Target, mitochondrial Rho GTPase 1-A-like from Percomorphaceae (possibly one domain of it): PQLTCVSFLLQLKLSCIKALTRIFKITDLDNDGILNDNELNFFQRTCFNTPLAPQALEDVKNVVRRNMADGVKDNGLTLKGFLFLHTLFIQRGRHETTWTVLRRFGYDDDLELTQEYLFPM
Starting binder, a nanobody, numbered sequentially along the chain: QVQLQESGGGLVQAGGSLRLSCAASGYTVSNYETGWYRQAPGKEREFVAAIFFDGRTNYADSVKGRFTISRDNAKNTVYLQMNSLKPEDTAVYYCAAILGLNVLPAYWGQGTQVTVSS

In silico complex, binder last:
């Protein structure tokens, strides 16, 4: 699974970028291209069953600001910022964080949407 | 809700050993990063060691070669084996976890006191 998403140089493969882009767009409930604080906290609760504390949310945005131009806009994460975070997680040995997100949004180990996700009973 | 409970601290003579335990609930230690931090009186909390989902480890320079982080996935518990202890290792030791979108440790135990006498 990690090789499906991640290159040898610990960068996101295109298939993983496409999957995470879909997830970003689903999470962006108001379609403004920005994940605001409420959307990010809802994302955290949905994927990890735990809240994202206000200071932790600010820490996320600060890390993104310092390392990715255009990663934070209007006090929220852009797509570039969101993808940077997943790249950072992988480079820091947190691959399962990204795979938890992918599986929560219906992707199998080959980055294909499962039949149960596409056709829920 | 993530909960972390440290144990195993105590008083030990310099050169001695201790093993700390961190029992975790609310997350699976084999899926995320768990680490040890310490805070000596009058000093800021500092990183000691971390273990990642794939079993890779990272250590502060001051403890490399003396401390070993490990885990028991069946017990959902992370350990810190501390050997060749020195008086400067005296501190409250905290277990902490990083998961989800968090970029810094966000879930902390109550801490366990380690005191190394000369």
């Amino acid at each position: 699974p990690q090789l499906t998403c991640v290159s040898f140089l610990l960068q996101l493969k295109l298939s993983c970028i496409k999957a995470l882009t879909r997830i970003f767009k689903i999470t962006d409930l108001d379609n403004d291209g920005i994940l605001n604080d409420n959307e990010l906290n809802f994302f955290q609760r949905t994927c990890f069953n735990t809240p994202l504390a206000p200071q932790a949310l600010e820490d996320v945005k600060n890390v993104v600001r310092r390392n990715m131009a255009d990663g934070v806009k209007d006090n929220g994460l852009t797509l570039k910022g969101f993808l940077f975070l997943h790249t950072l997680f992988i480079q820091r040995g947190r691959h399962e964080t990204t795979w938890t997100v992918l599986r929560r949004f219906g992707y199998d180990d080959d980055l294909e949407l499962t039949q149960e996700y596409l056709f829920p009973m | 809700q993530v909960q972390l409970q440290e144990s195993g601290g105590g008083l030990v003579q310099a050169g001695g050993s201790l093993r700390l335990s961190c029992a975790a609930s609310g997350y699976t230690v084999s899926n995320y990063e768990t680490g040890w931090y310490r805070q000596a009186p009058g000093k800021e909390r500092e990183f000691v060691a971390a273990i990642f989902f794939d079993g890779r480890t990272n250590y502060a320079d001051s403890v490399k070669g003396r401390f070993t982080i490990s885990r028991d996935n069946a017990k959902n518990t992370v350990y810190l084996q501390m050997n060749s202890l020195k008086p400067e290792d005296t501190a409250v030791y905290y277990c902490a976890a990083i998961l989800g979108l968090n970029v810094l440790p966000a879930y902390w135990g109550q801490g366990t006191q380690v005191t190394v006498s000369s």

The site on the target combines a greasy helical patch, including Leu40, Phe43, Phe48, Val60, Val63, Leu85, Leu88 and Phe89, with a charged edge formed by Arg92, Arg94, Glu96, Arg103 and Arg104. Loop residues Asn49, Thr50, Leu52 and Gly93 complete it. In the starting binder, CDR3 covers much of the patch: Leu101 packs on Phe43, Leu52 and Phe89, while Val103 packs on Asp59, Val60 and Val63. CDR1 and CDR2 lean toward the charged edge. Every structure and outcome here is computed; no experiment has tested any of them.

Each mutant below is compared with the reference, the best design so far. The starting binder is the first reference.

Q: The mutant carries R56G in CDR2 and L104P in CDR3. In the reference, Arg56 only grazes the target's Gly93, and Leu104 packs on its Asp59. What happens when both side chains are replaced?

A: The mutant is disfavored by the calculation, and the reference stays. The model finds no dependable pose, so new contacts cannot be read. Proline restricts the backbone, which may unsettle CDR3, but the two mutations are not separated.

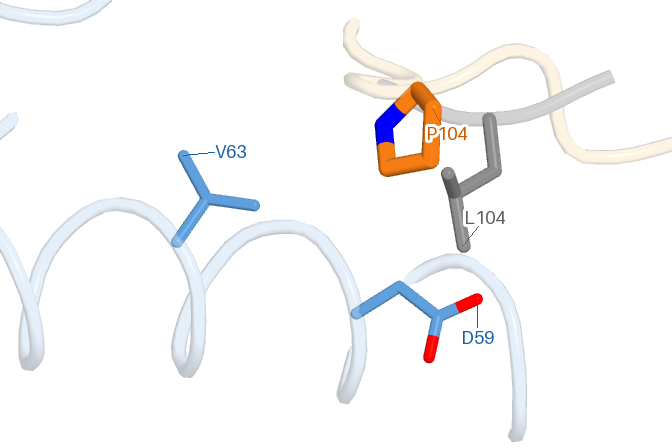
L104P in close-up, with the old side chain gray, the new one orange, and target residues Asp59 and Val63 blue. Dashes in these pictures mark polar contacts in a single prediction; the discussion ignores those that don't recur across predictions.

Q: Next come Y32H in CDR1, F52S in CDR2, and G100Y and N102Y in CDR3. Tyr32 packs on the target's Phe48 and hydrogen-bonds to Thr100; Phe52 lightly touches Arg92 and Gly93. Gly100 and Asn102 each make a backbone hydrogen bond to Arg94, and Asn102 also bonds to Gln44. Can larger CDR3 side chains pay for the smaller Ser52?

A: This mutant underperforms the reference in silico, so nothing is carried forward. Its placement is too uncertain to list contacts. Two bulky tyrosines may crowd CDR3, though four mutations share the result.

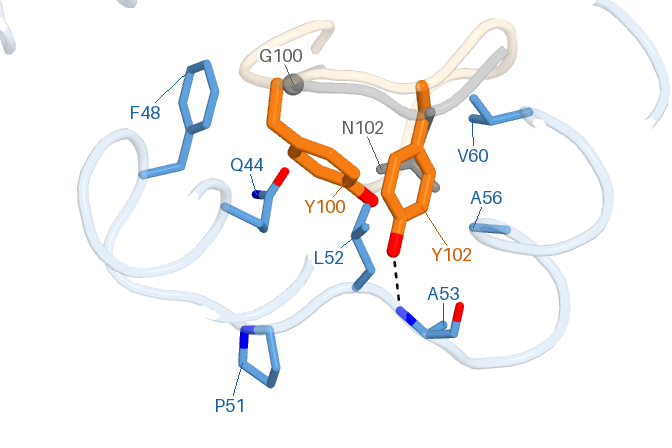
G100Y and N102Y beside target residues Gln44, Phe48, Pro51, Leu52, Ala53, Ala56 and Val60.

Q: Here the mutations are R56Y in CDR2 and N102D, V103I and L104E in CDR3. Arg56 grazes Gly93, Asn102 bonds to Gln44 and Arg94, Val103 packs on Asp59, Val60 and Val63, and Leu104 packs on Asp59. Does adding negative charge to CDR3 help?

A: The combination is expected to reduce affinity, and the reference is unchanged. No reliable pose emerges, so the contacts offer no explanation and no single mutation can be blamed.

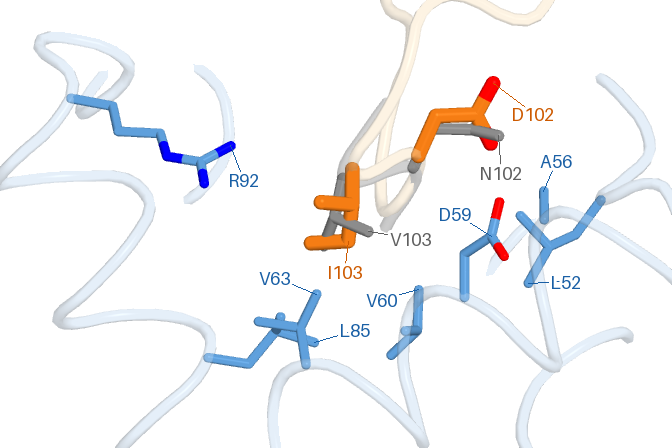
V103I and N102D beside target residues Leu52, Ala56, Asp59, Val60, Val63, Leu85 and Arg92.

Q: What follows from N31D in CDR1 with G100P in CDR3? Asn31 packs on the target's Glu96, and Gly100 makes its backbone hydrogen bond to Arg94.

A: The calculation disfavors the pair, and the reference holds. The pose is again unreliable. Asp31 may be repelled by the like charge of Glu96, but the effect of G100P cannot be told apart here.

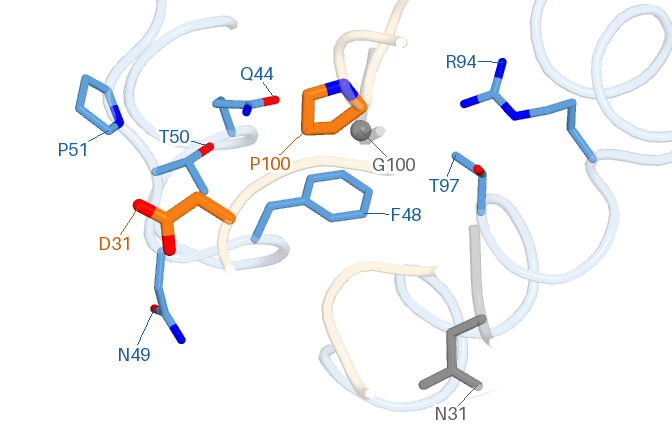
G100P and N31D beside target residues Gln44, Phe48, Asn49, Thr50, Pro51, Arg94 and Thr97.

Q: I98A is a lone mutation near the start of CDR3. Ile98 makes only slight contact with the target's Arg94. Does trimming it matter?

A: Hardly: the mutant performs about level with the reference in silico, and the reference is kept. Ala98 still makes only slight contact with Arg94. A side chain that contributes little contact probably has little to lose.

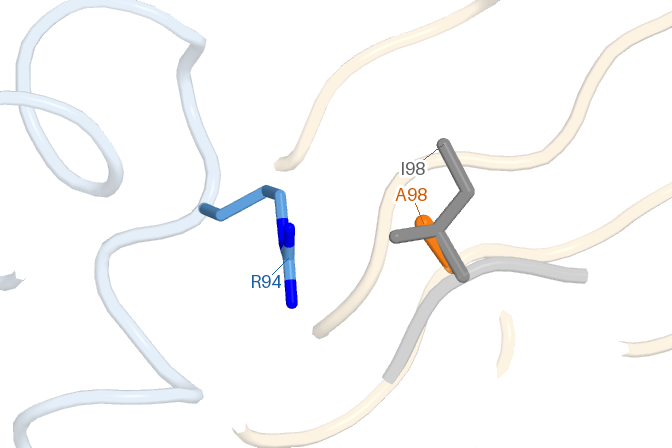
I98A beside target residue Arg94.

Q: F53Y in CDR2 is joined by N102Q and L104E in CDR3. Phe53 packs on Gly93, Arg94, His95 and Glu96; Asn102 bonds to Gln44 and, through its backbone, to Arg94; Leu104 packs on Asp59. What do the new polar groups do?

A: The mutant outperforms the reference in silico and becomes the new reference, with all three mutations. The pose shifts. Tyr53 packs on Phe48 and Thr100, Gln102 packs on Leu52 and keeps the backbone bond to Arg94, and Glu104 forms a salt bridge with Arg92. The binder's Glu33 also pairs with Arg94, while Tyr32 loses Phe48 and Thr100. Opposite charges meeting at the arginines may help, though no one mutation earns the credit.

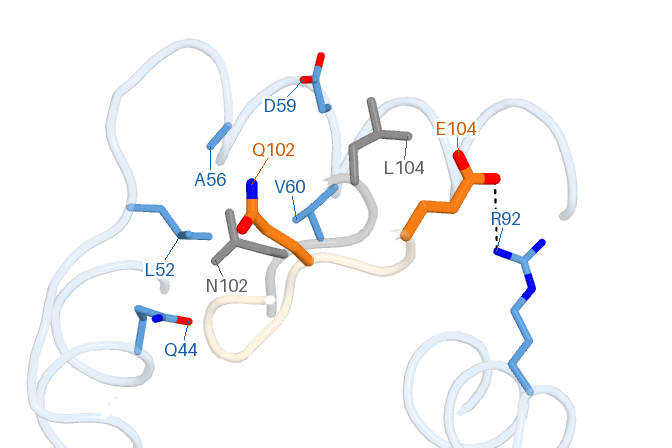
N102Q and L104E beside target residues Gln44, Leu52, Ala56, Asp59, Val60 and Arg92.

Q: The next mutant has E33M in CDR1 with L99M and G100N in CDR3. Glu33 holds its salt bridge to Arg94, Leu99 packs on Thr50 and Leu52, and Gly100 keeps its backbone bond to Arg94. Can methionine and asparagine stand in?

A: The mutant is strongly disfavored by the calculation, and the reference stays. Its pose cannot be trusted. Removing the negative charge opposite Arg94 is a plausible cause, but the three mutations are not isolated.

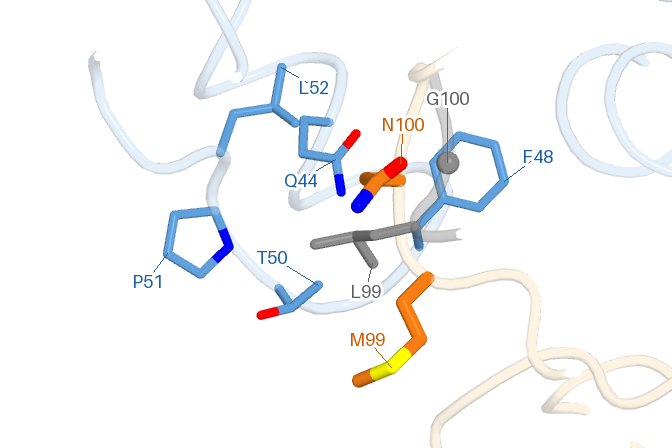
G100N and L99M beside target residues Gln44, Phe48, Thr50, Pro51 and Leu52.

Q: Now R56Y in CDR2 meets L99A, P105Y and A106P in CDR3. Arg56 packs on Glu96 and on Arg103, whose charge it shares; Leu99 packs on Thr50 and Leu52; Pro105 and Ala106 have no steady contact. How does the set fare?

A: It is expected to enhance affinity, and all four mutations enter the reference. Tyr56 packs on Glu96, Ala99 only brushes Gln44, Thr50 and Leu52, and residues 105 and 106 still make no steady contact. Val103 moves its backbone bond from Arg94 to Arg92, and Leu101 leaves Leu40. These changes do not clearly explain the gain.

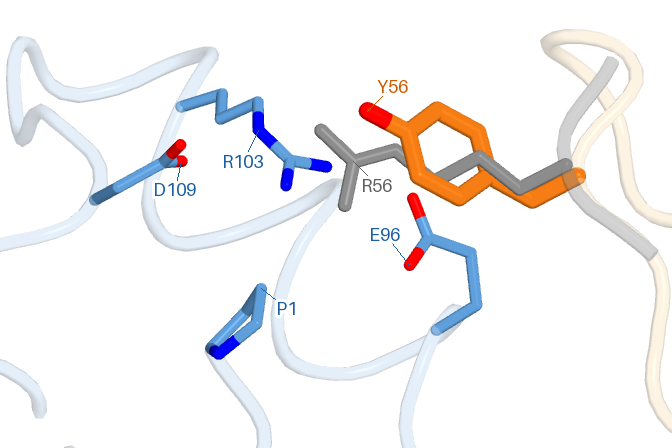
R56Y beside target residues Pro1, Glu96, Arg103 and Asp109.

Q: G100M puts a long side chain where CDR3 has none. Gly100 contributes a backbone hydrogen bond to Arg94. Is there room?

A: Apparently not: the mutant falls far short of the reference in silico, and the glycine stays. No dependable pose is found. Because this mutation stands alone, the loss belongs to it, and the added bulk is the likely reason.

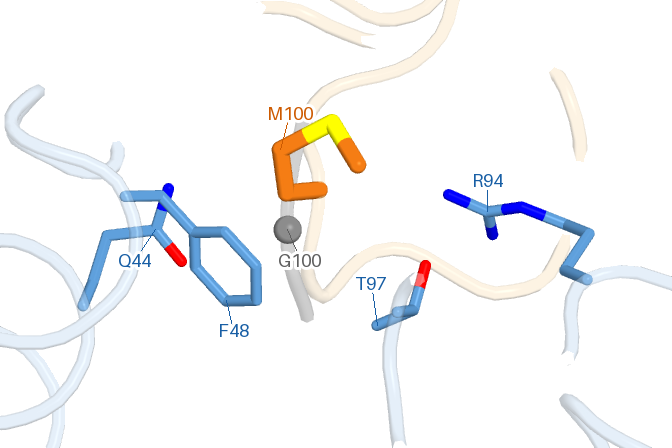
G100M beside target residues Gln44, Phe48, Arg94 and Thr97.

Q: D54E lengthens an acidic side chain in CDR2. Asp54 packs on Glu96, a like charge, and forms a salt bridge with Arg103. Does the extra length help?

A: Yes, the calculation favors it, and Glu54 joins the reference. Glu54 only lightly touches Glu96 and Arg103, so the salt bridge is gone. Elsewhere, Ala99 gains a backbone bond to Gln44 and Val103 packs on Asp59 and Val60, while Gln102 leaves Leu52. Less repulsion from Glu96 may contribute.

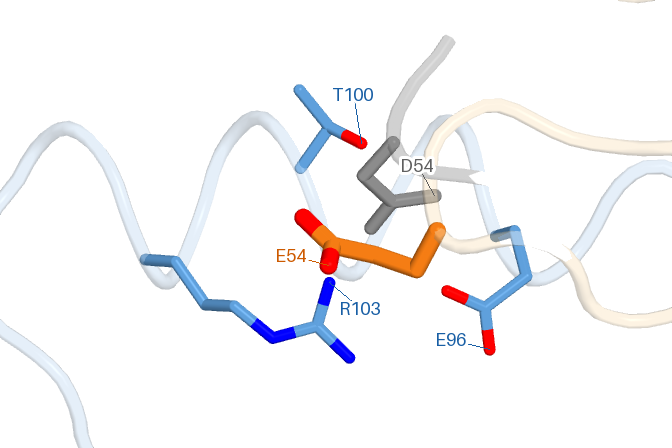
D54E beside target residues Glu96, Thr100 and Arg103.

Q: With N31L in CDR1 and G100S in CDR3, one mutation adds grease and the other a small polar group. Asn31 grazes Phe48, Asn49 and Thr50; Gly100 makes its backbone bond to Arg94. What changes?

A: The mutant is expected to reduce affinity sharply, and the reference stands. Leu31 touches the same residues just as lightly. Ser100 bonds to Gln44, packs on Phe48 and keeps the backbone bond, but Ala99 and Leu101 lose theirs to Gln44. Even a small side chain at 100 may disturb its neighbors, though N31L clouds the reading.

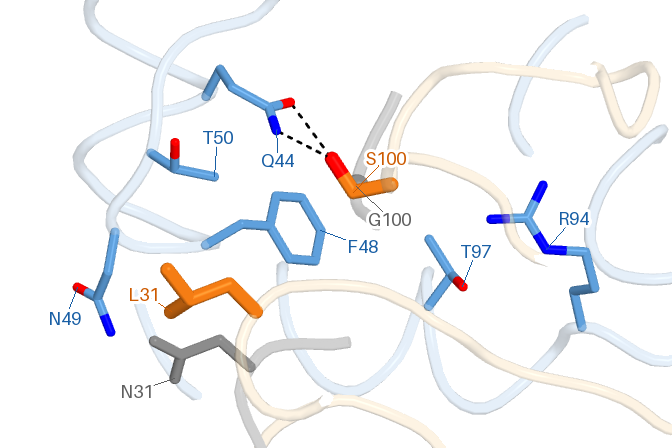
G100S and N31L beside target residues Gln44, Phe48, Asn49, Thr50, Arg94 and Thr97.

Q: Three CDR1 mutations, N31V, Y32F and E33R, come with E54F in CDR2. Asn31 grazes Phe48, Asn49 and Thr50, Tyr32 packs on Thr50, Glu33 pairs with Arg94, and Glu54 lightly touches Glu96 and Arg103. Can the charge at 33 be reversed?

A: The calculation rates this mutant far below the reference, which is retained. Val31 packs on Thr50, Phe32 has no steady contact, Arg33 pairs with Glu96 instead, and Phe54 grazes Thr100. Bringing positive charge to an arginine-rich edge may cost more than the new pairing returns, but the mutations act together.

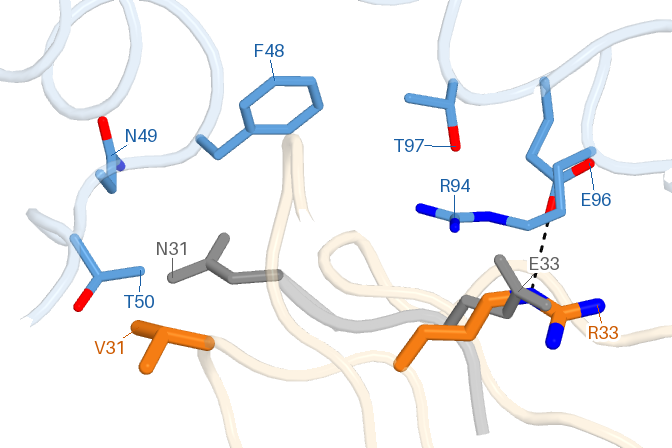
N31V and E33R beside target residues Phe48, Asn49, Thr50, Arg94, Glu96 and Thr97.

Q: Y53L and Y56R both fall in CDR2. Tyr53 packs on Phe48, Glu96 and Thr97, and Tyr56 packs on Glu96. What do a greasy and a positive side chain do in their place?

A: Together they outperform the reference in silico and are carried forward. Leu53 packs on Phe48 alone; Arg56 forms a salt bridge with Glu96, despite lying near Arg103. Asn31 now bonds to Asn49, and the side chain of Asn58 bonds to the backbone of Gly93. Ala99 loses its bond to Gln44, and Val103 leaves Asp59 and Val60. The new opposite-charge pair is a likely contributor, not a proven one.

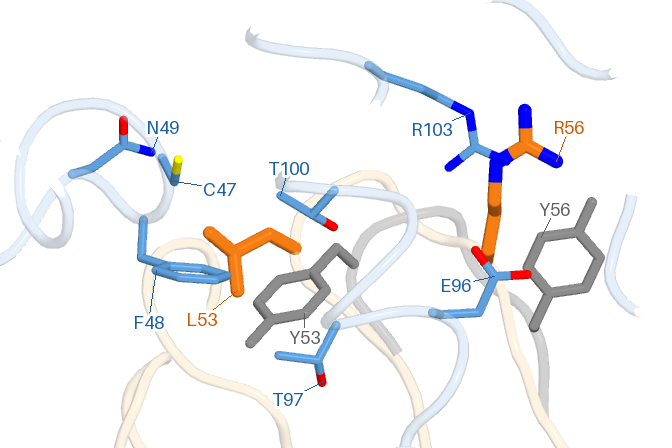
Y53L and Y56R beside target residues Cys47, Phe48, Asn49, Glu96, Thr97, Thr100 and Arg103.

Q: V103I is a lone mutation that enlarges a greasy CDR3 side chain. Val103 packs on Val63, Leu88 and Arg92, with a backbone bond to Arg92. Is bigger better?

A: The calculation sees no real difference, so valine stays in the reference. Ile103 keeps every one of those contacts and adds Leu85 and Phe89. The patch seems to accept either greasy side chain.

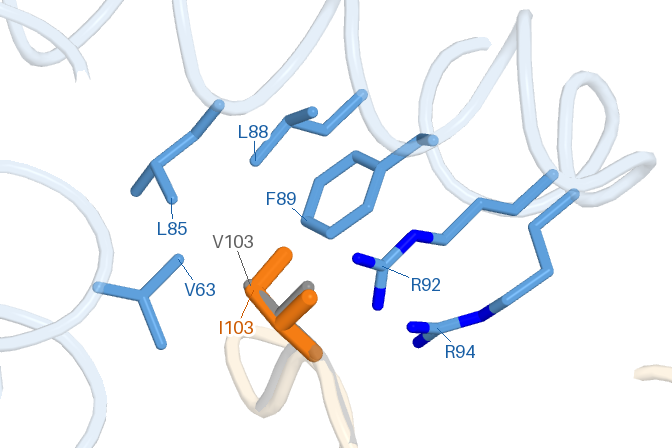
V103I beside target residues Val63, Leu85, Leu88, Phe89, Arg92 and Arg94.

Q: N31D, L53Y and E104S touch all three CDRs. Asn31 bonds to Asn49, Leu53 packs on Phe48, and Glu104 only grazes Arg92. Do these swaps improve the fit?

A: The mutant underperforms in silico, and the reference remains. Asp31 packs on Thr50 without the bond to Asn49, Tyr53 packs on Phe48 and Thr100, and Ser104 has no steady contact. The lost hydrogen bond may matter, but the mutations cannot be separated.

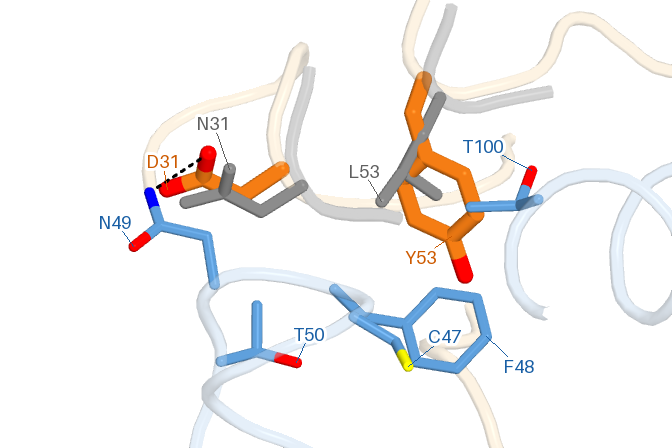
L53Y and N31D beside target residues Cys47, Phe48, Asn49, Thr50 and Thr100.

Q: G100P returns, this time alone. Gly100 still makes its backbone hydrogen bond to Arg94. Can proline take over?

A: The mutation is expected to reduce affinity, and glycine stays. Pro100 packs on Phe48 and even keeps the backbone bond, yet Asn31 loses its bond to Asn49 and Gln102 leaves Leu52. Proline's stiffness may be what the loop tolerates poorly.

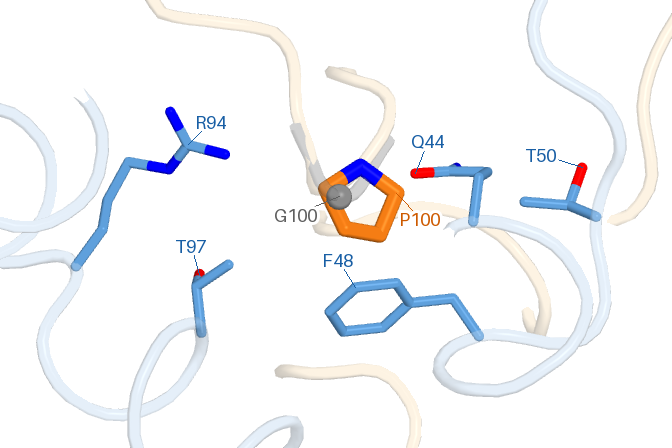
G100P beside target residues Gln44, Phe48, Thr50, Arg94 and Thr97.

Q: F52N in CDR2 and L101A in CDR3 both shrink greasy side chains. Phe52 packs on Arg94 and Glu96; Leu101 packs on Phe43 and Phe89, with a backbone bond to Gln44. How much do they matter?

A: Together, a great deal: the mutant is strongly disfavored by the calculation, and the reference stays. Asn52 bonds to Thr100, while Ala101 keeps only its backbone bond. Losing greasy surface against Phe43 and Phe89 is a likely cause, though F52N shares the result.

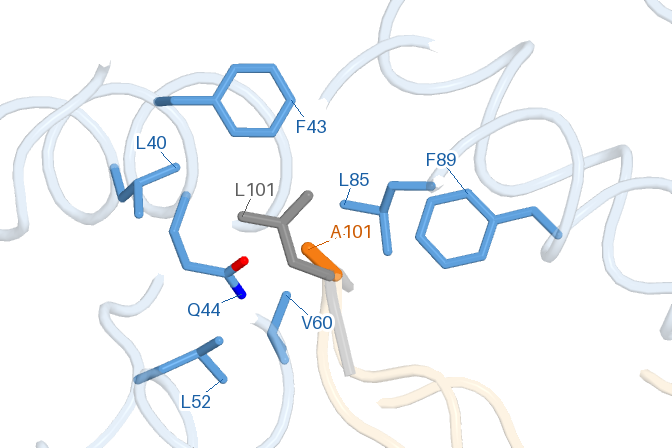
L101A beside target residues Leu40, Phe43, Gln44, Leu52, Val60, Leu85 and Phe89.

The overall best is therefore the reference set by Y53L and Y56R, predicted to be far better than the starting binder. It differs from the start by F53L, D54E, L99A, N102Q, L104E, P105Y and A106P; position 56 is arginine again.

Final binder: QVQLQESGGGLVQAGGSLRLSCAASGYTVSNYETGWYRQAPGKEREFVAAIFLEGRTNYADSVKGRFTISRDNAKNTVYLQMNSLKPEDTAVYYCAAIAGLQVEYPYWGQGTQVTVSS

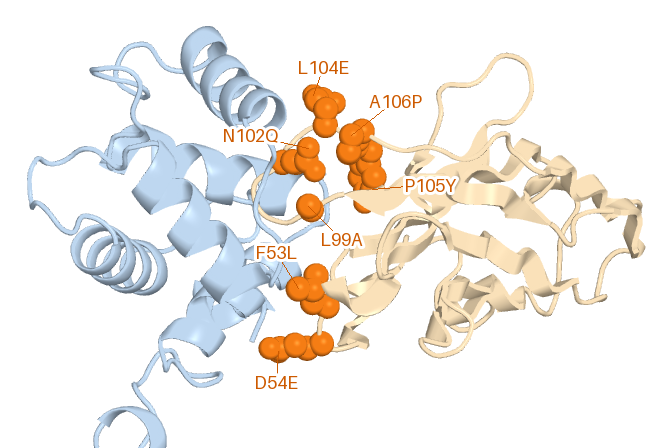
The whole final complex, with the target pale blue, the binder pale orange, and side chains that differ from the start shown as orange spheres.

What does this target want from a binder? The predictions favor a greasy CDR3 core: leucine at 101, facing Phe43 and Phe89, and valine or isoleucine at 103, facing Val63 and Leu88. They favor glycine at 100 most clearly, since methionine and proline each lose there on their own, and every other replacement tried loses in company. Around this core, charge should match the target's edge. Glutamate at 33 suits Arg94, and arginine at 56 can pair with Glu96, although tyrosine at 56 also appears in a favored mutant. Glutamate at 54 beats aspartate on its own. Asparagine at 31, phenylalanine at 52, leucine at 53, glutamine at 102 and glutamate at 104 belong to the best design, but their separate worth is unproven, as is that of the changes at 99, 105 and 106. Position 98 tolerates trimming. The things to avoid are any side chain at 100, loss of the negative charge at 33, and, more tentatively, shrinking the greasy contacts at 52 and 101.